# Replacements in an antibody Fv directed at a treble clef zinc finger protein

The binder covers a surface of loop, helix and strand residues on a treble clef zinc finger domain-containing protein from Streptomyces nodosus. It is an antibody Fv of 229 residues, with VH and VL each numbered sequentially. All structures and outcomes here come from computer modelling rather than measurement.

Target sequence: MCGRTRSGNSRATPKPGRSLADLFPHVAAIWHPTLNGEVTPADVNPGSNKDRWWLCPRCRRAFLSTPHNRKRAALLCRSCSLS

Starting design: VH: QVQLQQSGPELVRPGASVKISCKASGYTFTFYNMNWVKQRPGQGLEWIGWIKPAIDFTKYNEKFKGKATLTVDKSSSTAFMQLSSLTSEDSAVYFCATLGKYRFHYWGQGTTVTVSS VL: DIVMTQAAFSNPVTLGTSASISCRSSKSVVHSDGNTLLYWYLQRPGQSPQLLIYRASNRYSGVPDRFSGSGSGTDFALRISRVEAEDVGVYYCGQGLGESFTFGTGTKLELK

Co-folded model of the target and the binder:
């Protein structure tokens, strides 16, 4: 029976169609492809307050932020947002 | 079903350039980086770099900076690698692959590049 | 970068016996979330590599249970019980920590 792991809190796993990737693809687009381990935008809720790595599309540097903040903010890192 | 379909074999002369392609299907192209890997005959696997298609951002193995250039065409879900200033050391099979994700590890069939005078 | 080291050849094995292939990393390949980002691949002659093991010890879908991965931190092993002729090929470890991906040097499994 194929399914999600039962070891974690069910609130930490998005429901089908409700992940960051599903609901906020423009935010998912700046997800850091390697620094988040095996965690992808399909594995996180858009409202998550857990720090994740992103790539700034302007300066191309990795930066930390939460999915919650990224879905509400400009896609740029703090430094590029201020300039 | 995820598939990475690469372009056909290339026979090229020293000093020329070649561009090979990797067409992705069965998943959302912009959500995952695309890796490129070199394998010389009888040799091991050597990571060249990756490209994140959504923002056209690349990371290279230092050995391949100046040799390989990674690009994408998002509208066709296709990744490209251009190899420049070809020498016999560039004769190899080149793979595209999704790597480093949990169970999301898919490989293209490989593209043979032969550099001969 | 993290260097992944393998012996070039396994000891030759007789069909139906077991083989063990080692991989050592120059640094820990454990992500801050606790997951070990170590993978094993088999490349059969003339084919693309295929994933066997992810997270050091988890078999990928469709991989026979005679393949098992073990280890932690920097020292890893792939064990193949009851070796079959179709297991002949080159085994690579790979690591995905940080911004690059690094393959081990490859270990050729040979039959006696």
């Amino acid at each position: 029976m194929c399914g999600r792991t039962r070891s974690g809190n069910s609130r930490a796993t998005p429901k089908p169609g409700r992940s960051l990737a599903d609901l906020f693809p423009h935010v998912a687009a700046i997800w850091h492809p390697t620094l988040n381990g095996e965690v992808t935008p399909a594995d996180v809720n858009p409202g998550s307050n857990k720090d994740r790595w992103w790539l700034c599309p302007r300066c191309r540097r990795a930066f930390l932020s939460t999915p919650h903040n990224r879905k509400r903010a400009a896609l740029l890192c703090r430094s590029c947002s201020l300039s | 079903q995820v598939q990475l379909q690469q372009s056909g074999p290339e026979l090229v002369r020293p000093g020329a350039s070649v561009k090979i392609s990797c067409k992705a299907s069965g998943y959302t192209f912009t959500f995952y980086n695309m890796n490129w890997v070199k394998q010389r005959p009888g040799q091991g696997l050597e990571w060249i770099g990756w490209i994140k298609p959504a923002i056209d951002f690349t990371k290279y193995n230092e050995k391949f900076k100046g040799k390989a250039t990674l690009t994408v065409d998002k509208s066709s879900s296709t990744a490209f690698m251009q190899l420049s200033s070809l020498t016999s050391e560039d004769s190899a099979v080149y793979f595209c692959a999704t790597l480093g994700k949990y169970r999301f590890h898919y490989w293209g069939q490989g593209t043979t590049v032969t550099v001969s005078s | 970068d993290i260097v992944m080291t393998q012996a070039a050849f396994s000891n030759p094995v007789t069909l139906g016996t077991s083989a063990s292939i080692s991989c050592r990393s120059s640094k820990s390949v454990v992500h801050s979330d606790g997951n070990t980002l170590l993978y094993w691949y088999l490349q059969r002659p003339g084919q693309s590599p295929q994933l066997l093991i992810y997270r050091a010890s988890n078999r990928y879908s469709g991989v026979p249970d005679r393949f098992s991965g073990s280890g932690s931190g920097t020292d890893f092993a792939l064990r193949i019980s009851r070796v079959e002729a179709e297991d002949v090929g080159v085994y690579y470890c790979g690591q995905g920590l940080g911004e690059s991906f690094t393959f081990g040097t490859g270990t050729k499994l040979e039959l006696k």

In the starting model, VH covers target helix residues A21, P25, A29 and I30 and strand residues L55 and R60. Both chains meet the target loop running from W31 to T40. Each variant is built on the current lead, initially the starting design, and compared with it.

## VH I55V + VL G98N

Predicted affinity following VH I55V + VL G98N turns out far lower, and the lead is retained. In the lead, VH I55 in CDR-H2 rests against target L55, and the backbone of VL G98 in CDR-L3 hydrogen bonds to target T34. Valine shortens a hydrophobic side chain, while asparagine adds bulk where there was none. Either could disturb the fit, but the variant yields no reliable binding geometry to inspect.

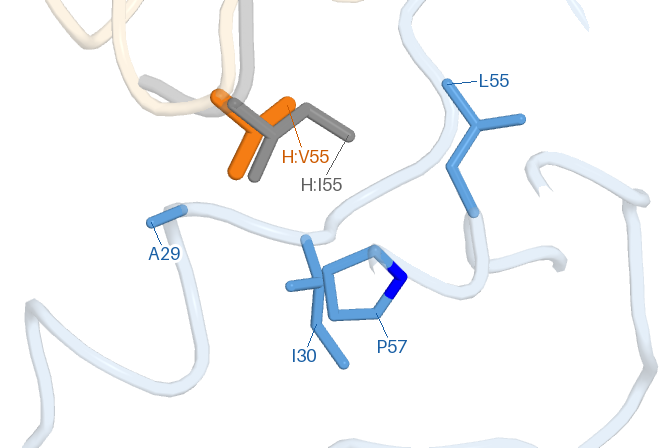
VH I55V, with the variant overlaid on the earlier pose, is shown with the old side chain in gray, the new one in orange and target A29, I30, L55 and P57 in blue. Only one of the repeated predictions is pictured each time, with dashes for its possible hydrogen bonds; the text goes by what most predictions agree on, which may be fewer bonds.

## VH W50R + VH Y102V

Engineered into the current lead, VH W50R + VH Y102V is predicted to loosen binding greatly, and is discarded. VH W50 in CDR-H2 lies against target P33 and T34, and VH Y102 in CDR-H3 against target E38. The model cannot place the variant with confidence. Aromatic rings pack well against proline and other aliphatic surfaces, so losing them is a plausible cause, although the two replacements cannot be separated.

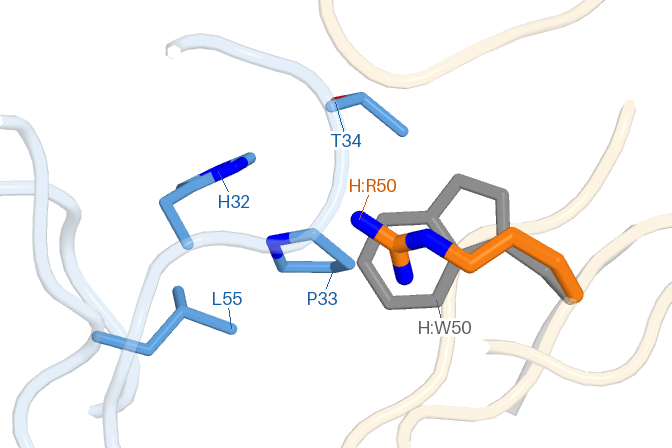
VH W50R, with the variant overlaid on the earlier pose, is shown with target H32, P33, T34 and L55.

## VH L99Q

The VH L99Q variant should bind the target more avidly than the current lead, according to the model, and takes its place. The leucine in CDR-H3 has no stable target contact, and the glutamine only grazes target P33 and T34.

The larger changes are nearby. VH K101 gives up its contacts with target P33 and T40 and forms a salt bridge with target D43. VH R103 settles against target T34 and hydrogen bonds to its backbone, while VH K52 loses its bond to the target A29 backbone. The benefit may therefore come indirectly, from a rearranged CDR-H3.

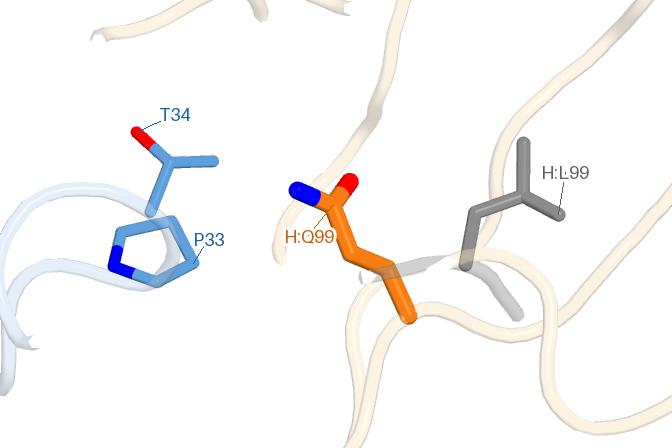
VH L99Q is shown with target P33 and T34.

## VH Y102P + VL Y39Q

In silico, VH Y102P + VL Y39Q should lower affinity sharply, so the lead stands. Both tyrosines contact target E38, with VL Y39 in CDR-L1 supplying a hydrogen bond. No dependable model of the variant complex emerges. The pair removes aromatic support around this glutamate, and proline also constrains the CDR-H3 backbone. Either effect could account for the loss.

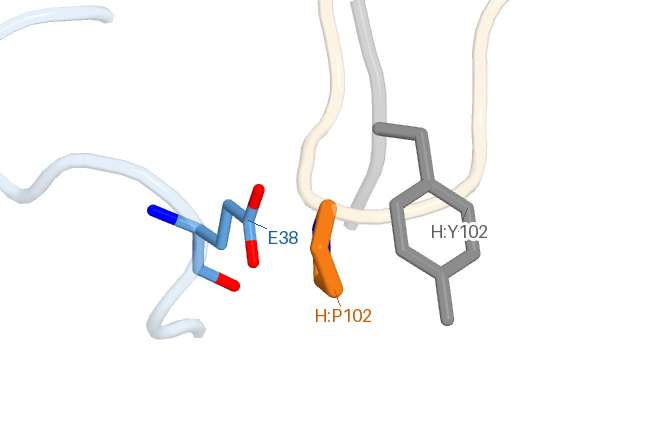
VH Y102P is shown with target E38.

## VH F104E

VH F104E is a predicted regression from the current lead and is not kept. Neither side chain at this CDR-H3 position makes a lasting target contact. However, the salt bridge from VH K101 to target D43 disappears, and VH R103 moves from target T34 to E38. VH Y32 gains contact with target T40. The phenylalanine may support the shape of CDR-H3 in a way that a charged glutamate cannot.

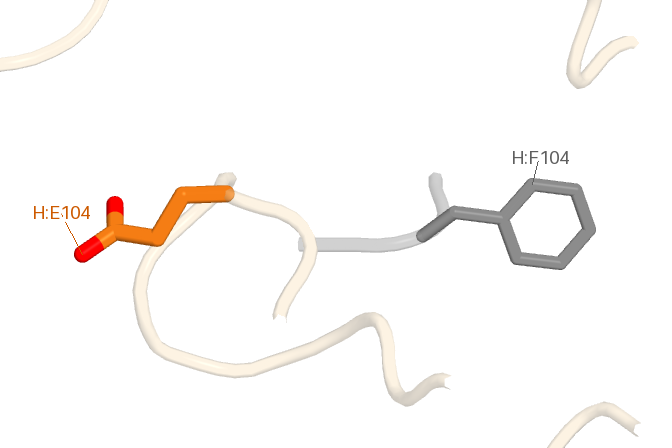
VH F104E is shown with the old binder overlaid on the new pose and no target residue close enough to draw.

## VH K52Y + VH K101R

Following VH K52Y + VH K101R, the binder is expected to hold the target more tightly, and this variant becomes the lead. VH K52 in CDR-H2 touches target I30 and P33 and hydrogen bonds to the W31 backbone. The tyrosine keeps the W31 and P33 interactions, exchanges I30 for A29 and adds a bond to the A29 backbone. Its ring and hydroxyl seem suited to a patch combining small hydrophobic side chains with accessible backbone.

VH R101 retains the salt bridge to target D43 and also reaches target E38, lying against it and bonding to its backbone. Elsewhere, VH F31 gains contact with target P25 and A29, VH Q99 bonds to the target P33 backbone, and VH R103 loses its bond to target T34. Both replacements add interactions, so neither can be credited alone.

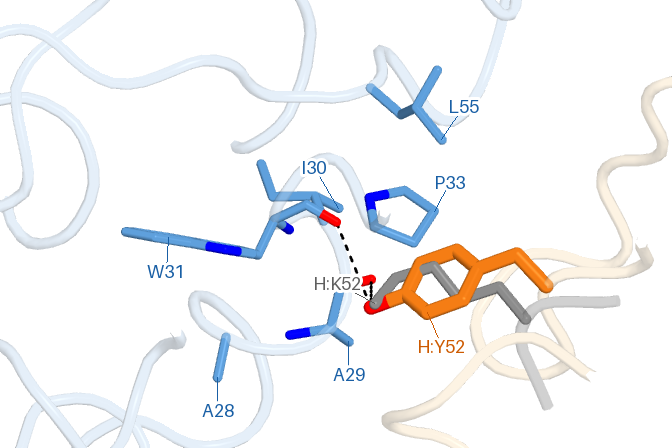
VH K52Y is shown with target A28, A29, I30, W31, P33 and L55.

## VL L97V

Computed affinity following VL L97V turns out essentially unchanged, and the lead keeps its leucine. This CDR-L3 residue has no persistent target contact, and valine only brushes target T34. VH Y52 gains a bond to the target A28 backbone and VL L37 meets target G37, while VH R101 loses its bond to the target E38 backbone. This peripheral position appears to accept either aliphatic side chain.

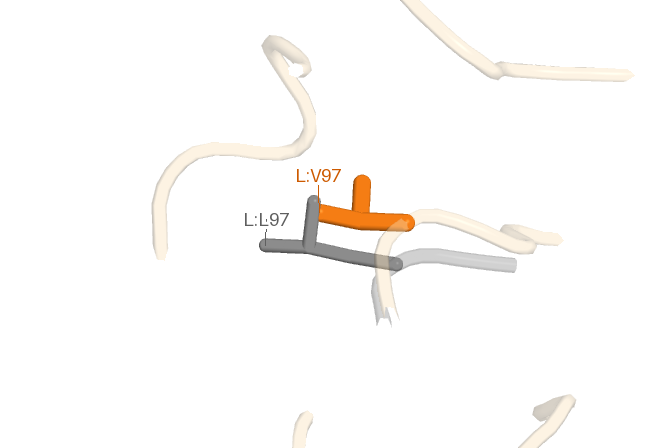
VL L97V is shown with no target residue close enough to draw.

## VH F31W + VH Y52R

Introduced into the current lead, VH F31W + VH Y52R weakens predicted binding substantially and is dropped. VH F31 in CDR-H1 sits on target P25 and A29, whereas the larger tryptophan contacts A21 instead. VH R52 bonds to the backbone of target A28 and A29 but lacks the tyrosine's bond to W31 and its packing against A29 and P33. A hydrogen bond between VH D56 and target R60 is also lost, as is the packing of VH R101 on target E38. Hydrogen bonds alone may not make up for close ring packing, although either replacement could dominate the result.

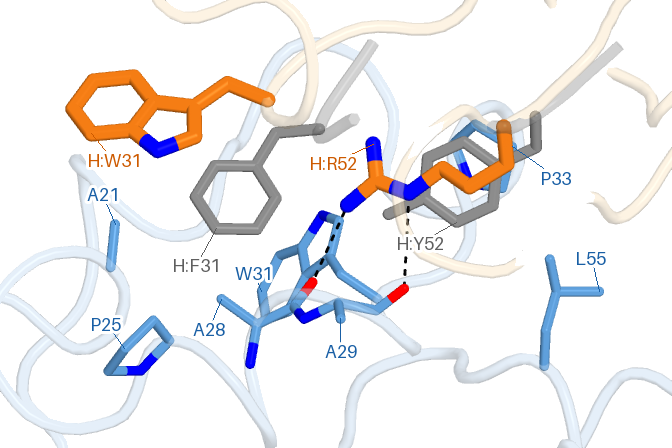
VH F31W + VH Y52R is shown with target A21, P25, A28, A29, W31, P33 and L55.

## VH F57M + VH R101Y

The VH F57M + VH R101Y variant is predicted to bind less avidly than the current lead and is not adopted. Methionine in CDR-H2 preserves the phenylalanine's contacts with target L55 and R60. Tyrosine at VH 101 scarcely reaches target E38 and D43, losing the arginine's hydrogen bond, packing and salt bridge. VH Y102 also leaves target E38, and gains by VH Y52, VH R103 and VL Y39 do not compensate. Weaker engagement of this acidic patch is a plausible cause, but a cost from methionine is not excluded.

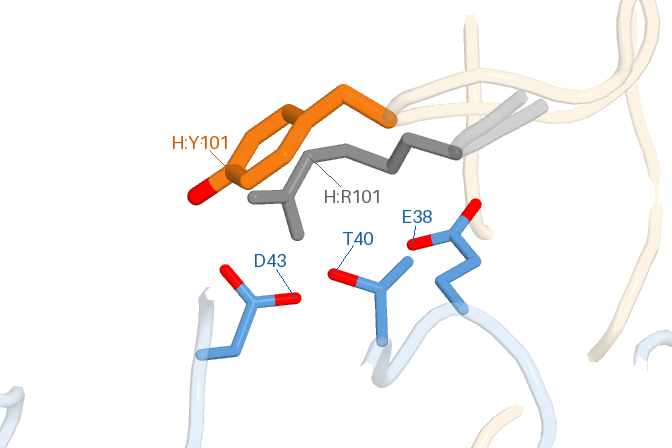
VH R101Y is shown with target E38, T40 and D43.

## VH T30A + VH Q99L

In silico, VH T30A + VH Q99L should raise affinity, and the variant becomes the lead. Neither threonine nor alanine at VH 30 in CDR-H1 contacts the target consistently. Restoring leucine at VH 99 removes the glutamine's bond to the target P33 backbone. VH R101 now bonds to that backbone, giving up its hydrogen bond to target E38 and its salt bridge to D43. VH Y32 gains contact with target T40, and VH Y52 bonds to the target A28 backbone.

These contacts do not clearly explain the gain. Since VH L99Q helped earlier, either the preference at that position depends on its surroundings or VH T30A outweighs the reversal.

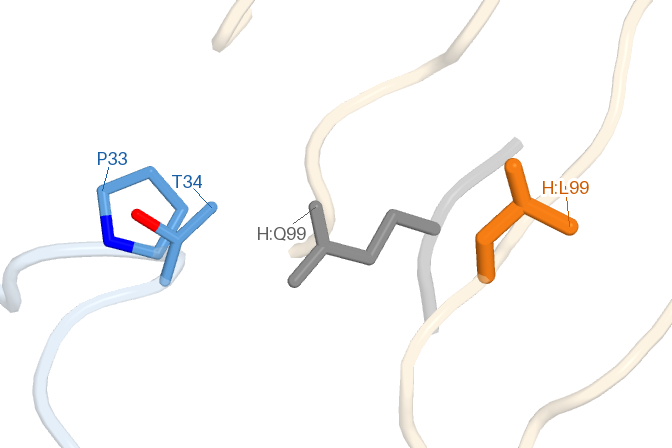
VH Q99L is shown with target P33 and T34.

## VH R101L + VL R55D

VH R101L + VL R55D represents no appreciable predicted change from the current lead, which is retained. Leucine at VH 101 loses the bond to the target P33 backbone but stays against E38 and reaches T40, which VH Y32 leaves. In CDR-L2, the salt bridge from VL R55 to target E38 gives way to an aspartate close to a like charge. That should be unfavorable, so the neutral result is not readily explained. Leucine packing and a new contact between VL L37 and target G37 may offset it.

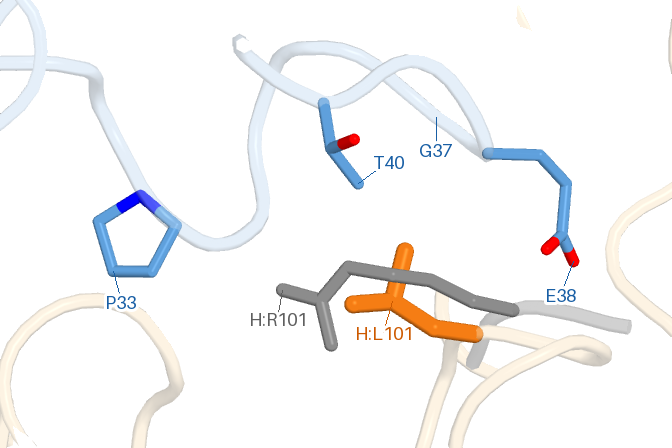
VH R101L is shown with target P33, G37, E38 and T40.

## VH F31Y

Following VH F31Y, the binder is expected to hold the target less tightly, and phenylalanine stays. In the lead, this ring covers target A21, P25, A28 and A29. Tyrosine adds a hydrogen bond to the P25 backbone but loses A21. As a single replacement, it suggests that this nonpolar helical patch favors a plain ring, perhaps because the new bond does not repay the cost of taking a hydroxyl out of water.

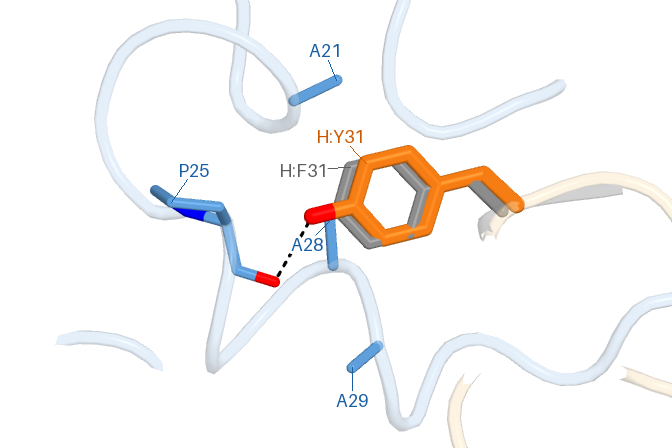
VH F31Y is shown with target A21, P25, A28 and A29.

## VH Y32K + VL G98D

Modelled affinity following VH Y32K + VL G98D turns out much lower, and the lead is unchanged. The CDR-H1 tyrosine's contact with target T40 and the glycine's backbone bond to target T34 both vanish, and neither new residue engages the target stably. VH F31 loses target P25 and gains P41, while VH Y52 loses target A29, which VH I55 now touches. This suggests a shift across the interface that either replacement could cause.

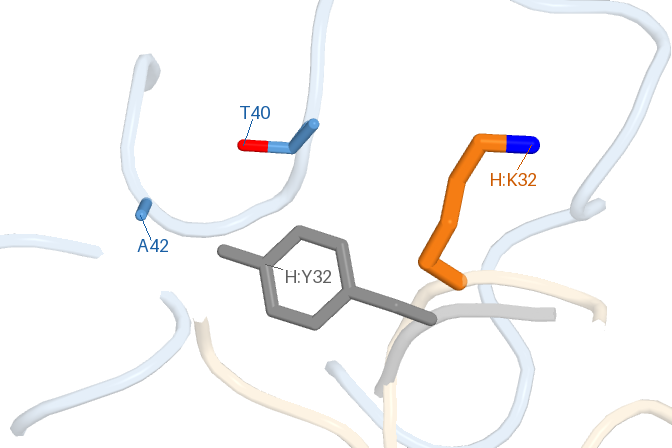
VH Y32K is shown with target T40 and A42.

## VH R101Q + VL G98D

Built into the current lead, VH R101Q + VL G98D is computed to loosen binding severely and is set aside. Glutamine replaces the arginine's bond to target P33 with bonds to the backbone of T34 and G37, and its own backbone bonds to that of E38. VL D98 makes only marginal contact with target T34, without the glycine's hydrogen bond, and VH I55 loses target P57. A second large loss involving VL G98D points toward the aspartate, though it is never tested alone.

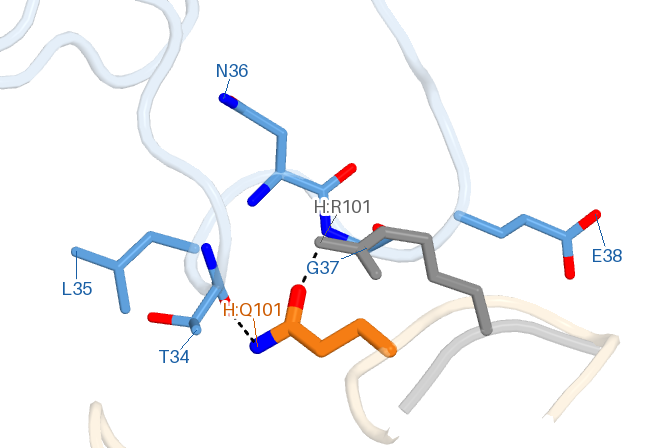
VH R101Q, with the old binder overlaid on the new pose, is shown with target T34, L35, N36, G37 and E38.

## VL Y54Q + VL G98V

The VL Y54Q + VL G98V variant should bind less avidly than the current lead in the model, and is not carried forward. Framework position VL 54 only skims target E38 with either side chain. Valine at VL 98 loses the backbone bond to target T34. The bonds from VH Y52 to target A29 and from VH R101 to target P33 also go, and VH I55 moves from target P57 to A29. A side chain at VL 98 may prevent the close approach that glycine allows.

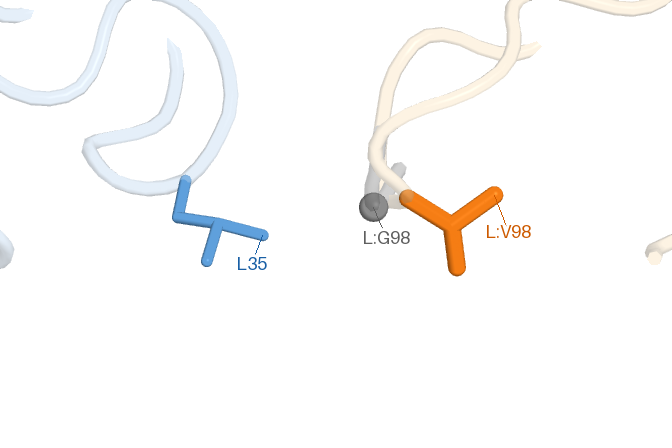
VL G98V is shown with target L35.

## Final design

The best design overall is the lead obtained with VH T30A + VH Q99L. It differs from the start by VH T30A + VH K52Y + VH K101R, since VH 99 has returned to leucine. It is predicted to bind far better than the starting design, and its modelled interface is moderately confident.

Final sequence: VH: QVQLQQSGPELVRPGASVKISCKASGYTFAFYNMNWVKQRPGQGLEWIGWIYPAIDFTKYNEKFKGKATLTVDKSSSTAFMQLSSLTSEDSAVYFCATLGRYRFHYWGQGTTVTVSS VL: DIVMTQAAFSNPVTLGTSASISCRSSKSVVHSDGNTLLYWYLQRPGQSPQLLIYRASNRYSGVPDRFSGSGSGTDFALRISRVEAEDVGVYYCGQGLGESFTFGTGTKLELK

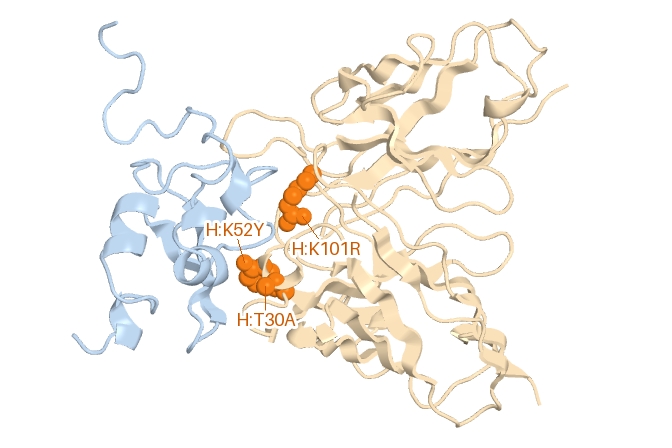
The whole final complex is shown with the target in pale blue, the binder in pale orange and the side chains that differ from the start as orange spheres.

## What the predictions favor at this target

The predictions favor aromatic side chains over the target's alanine- and proline-rich surface. Phenylalanine at VH 31 covers target A21, P25, A28 and A29. Tyrosine at VH 52 combines ring packing with bonds to the backbone of target A28, A29 and W31, and VH W50 covers target H32 to T34. Hydrophobic VH I55 and F57 sit over target L55, P57 and R60.

Along the target loop, the favored arrangement has glycine at VL 98, bonding to target T34 through its backbone. VL H31 bonds to the backbone of target L35 and G37, and VL E99 to target H32, although neither is varied here. Target E38 is surrounded by VH R101, VH Y102, VL L37, VL Y39 and VL R55, while VH R103 forms a salt bridge with target D43. Positive charge suits this region but may not be essential, since VH R101L + VL R55D is tolerated.

Single replacements argue against tyrosine at VH 31 and glutamate at VH 104. Paired replacements argue, less directly, against any of the tested side chains at VL 98 and against removing the rings at VH 50, VH 52, VH 102 or VL 39. Overall, the predictions favor preserving close packing and loop shape over adding hydrogen bonds at their expense.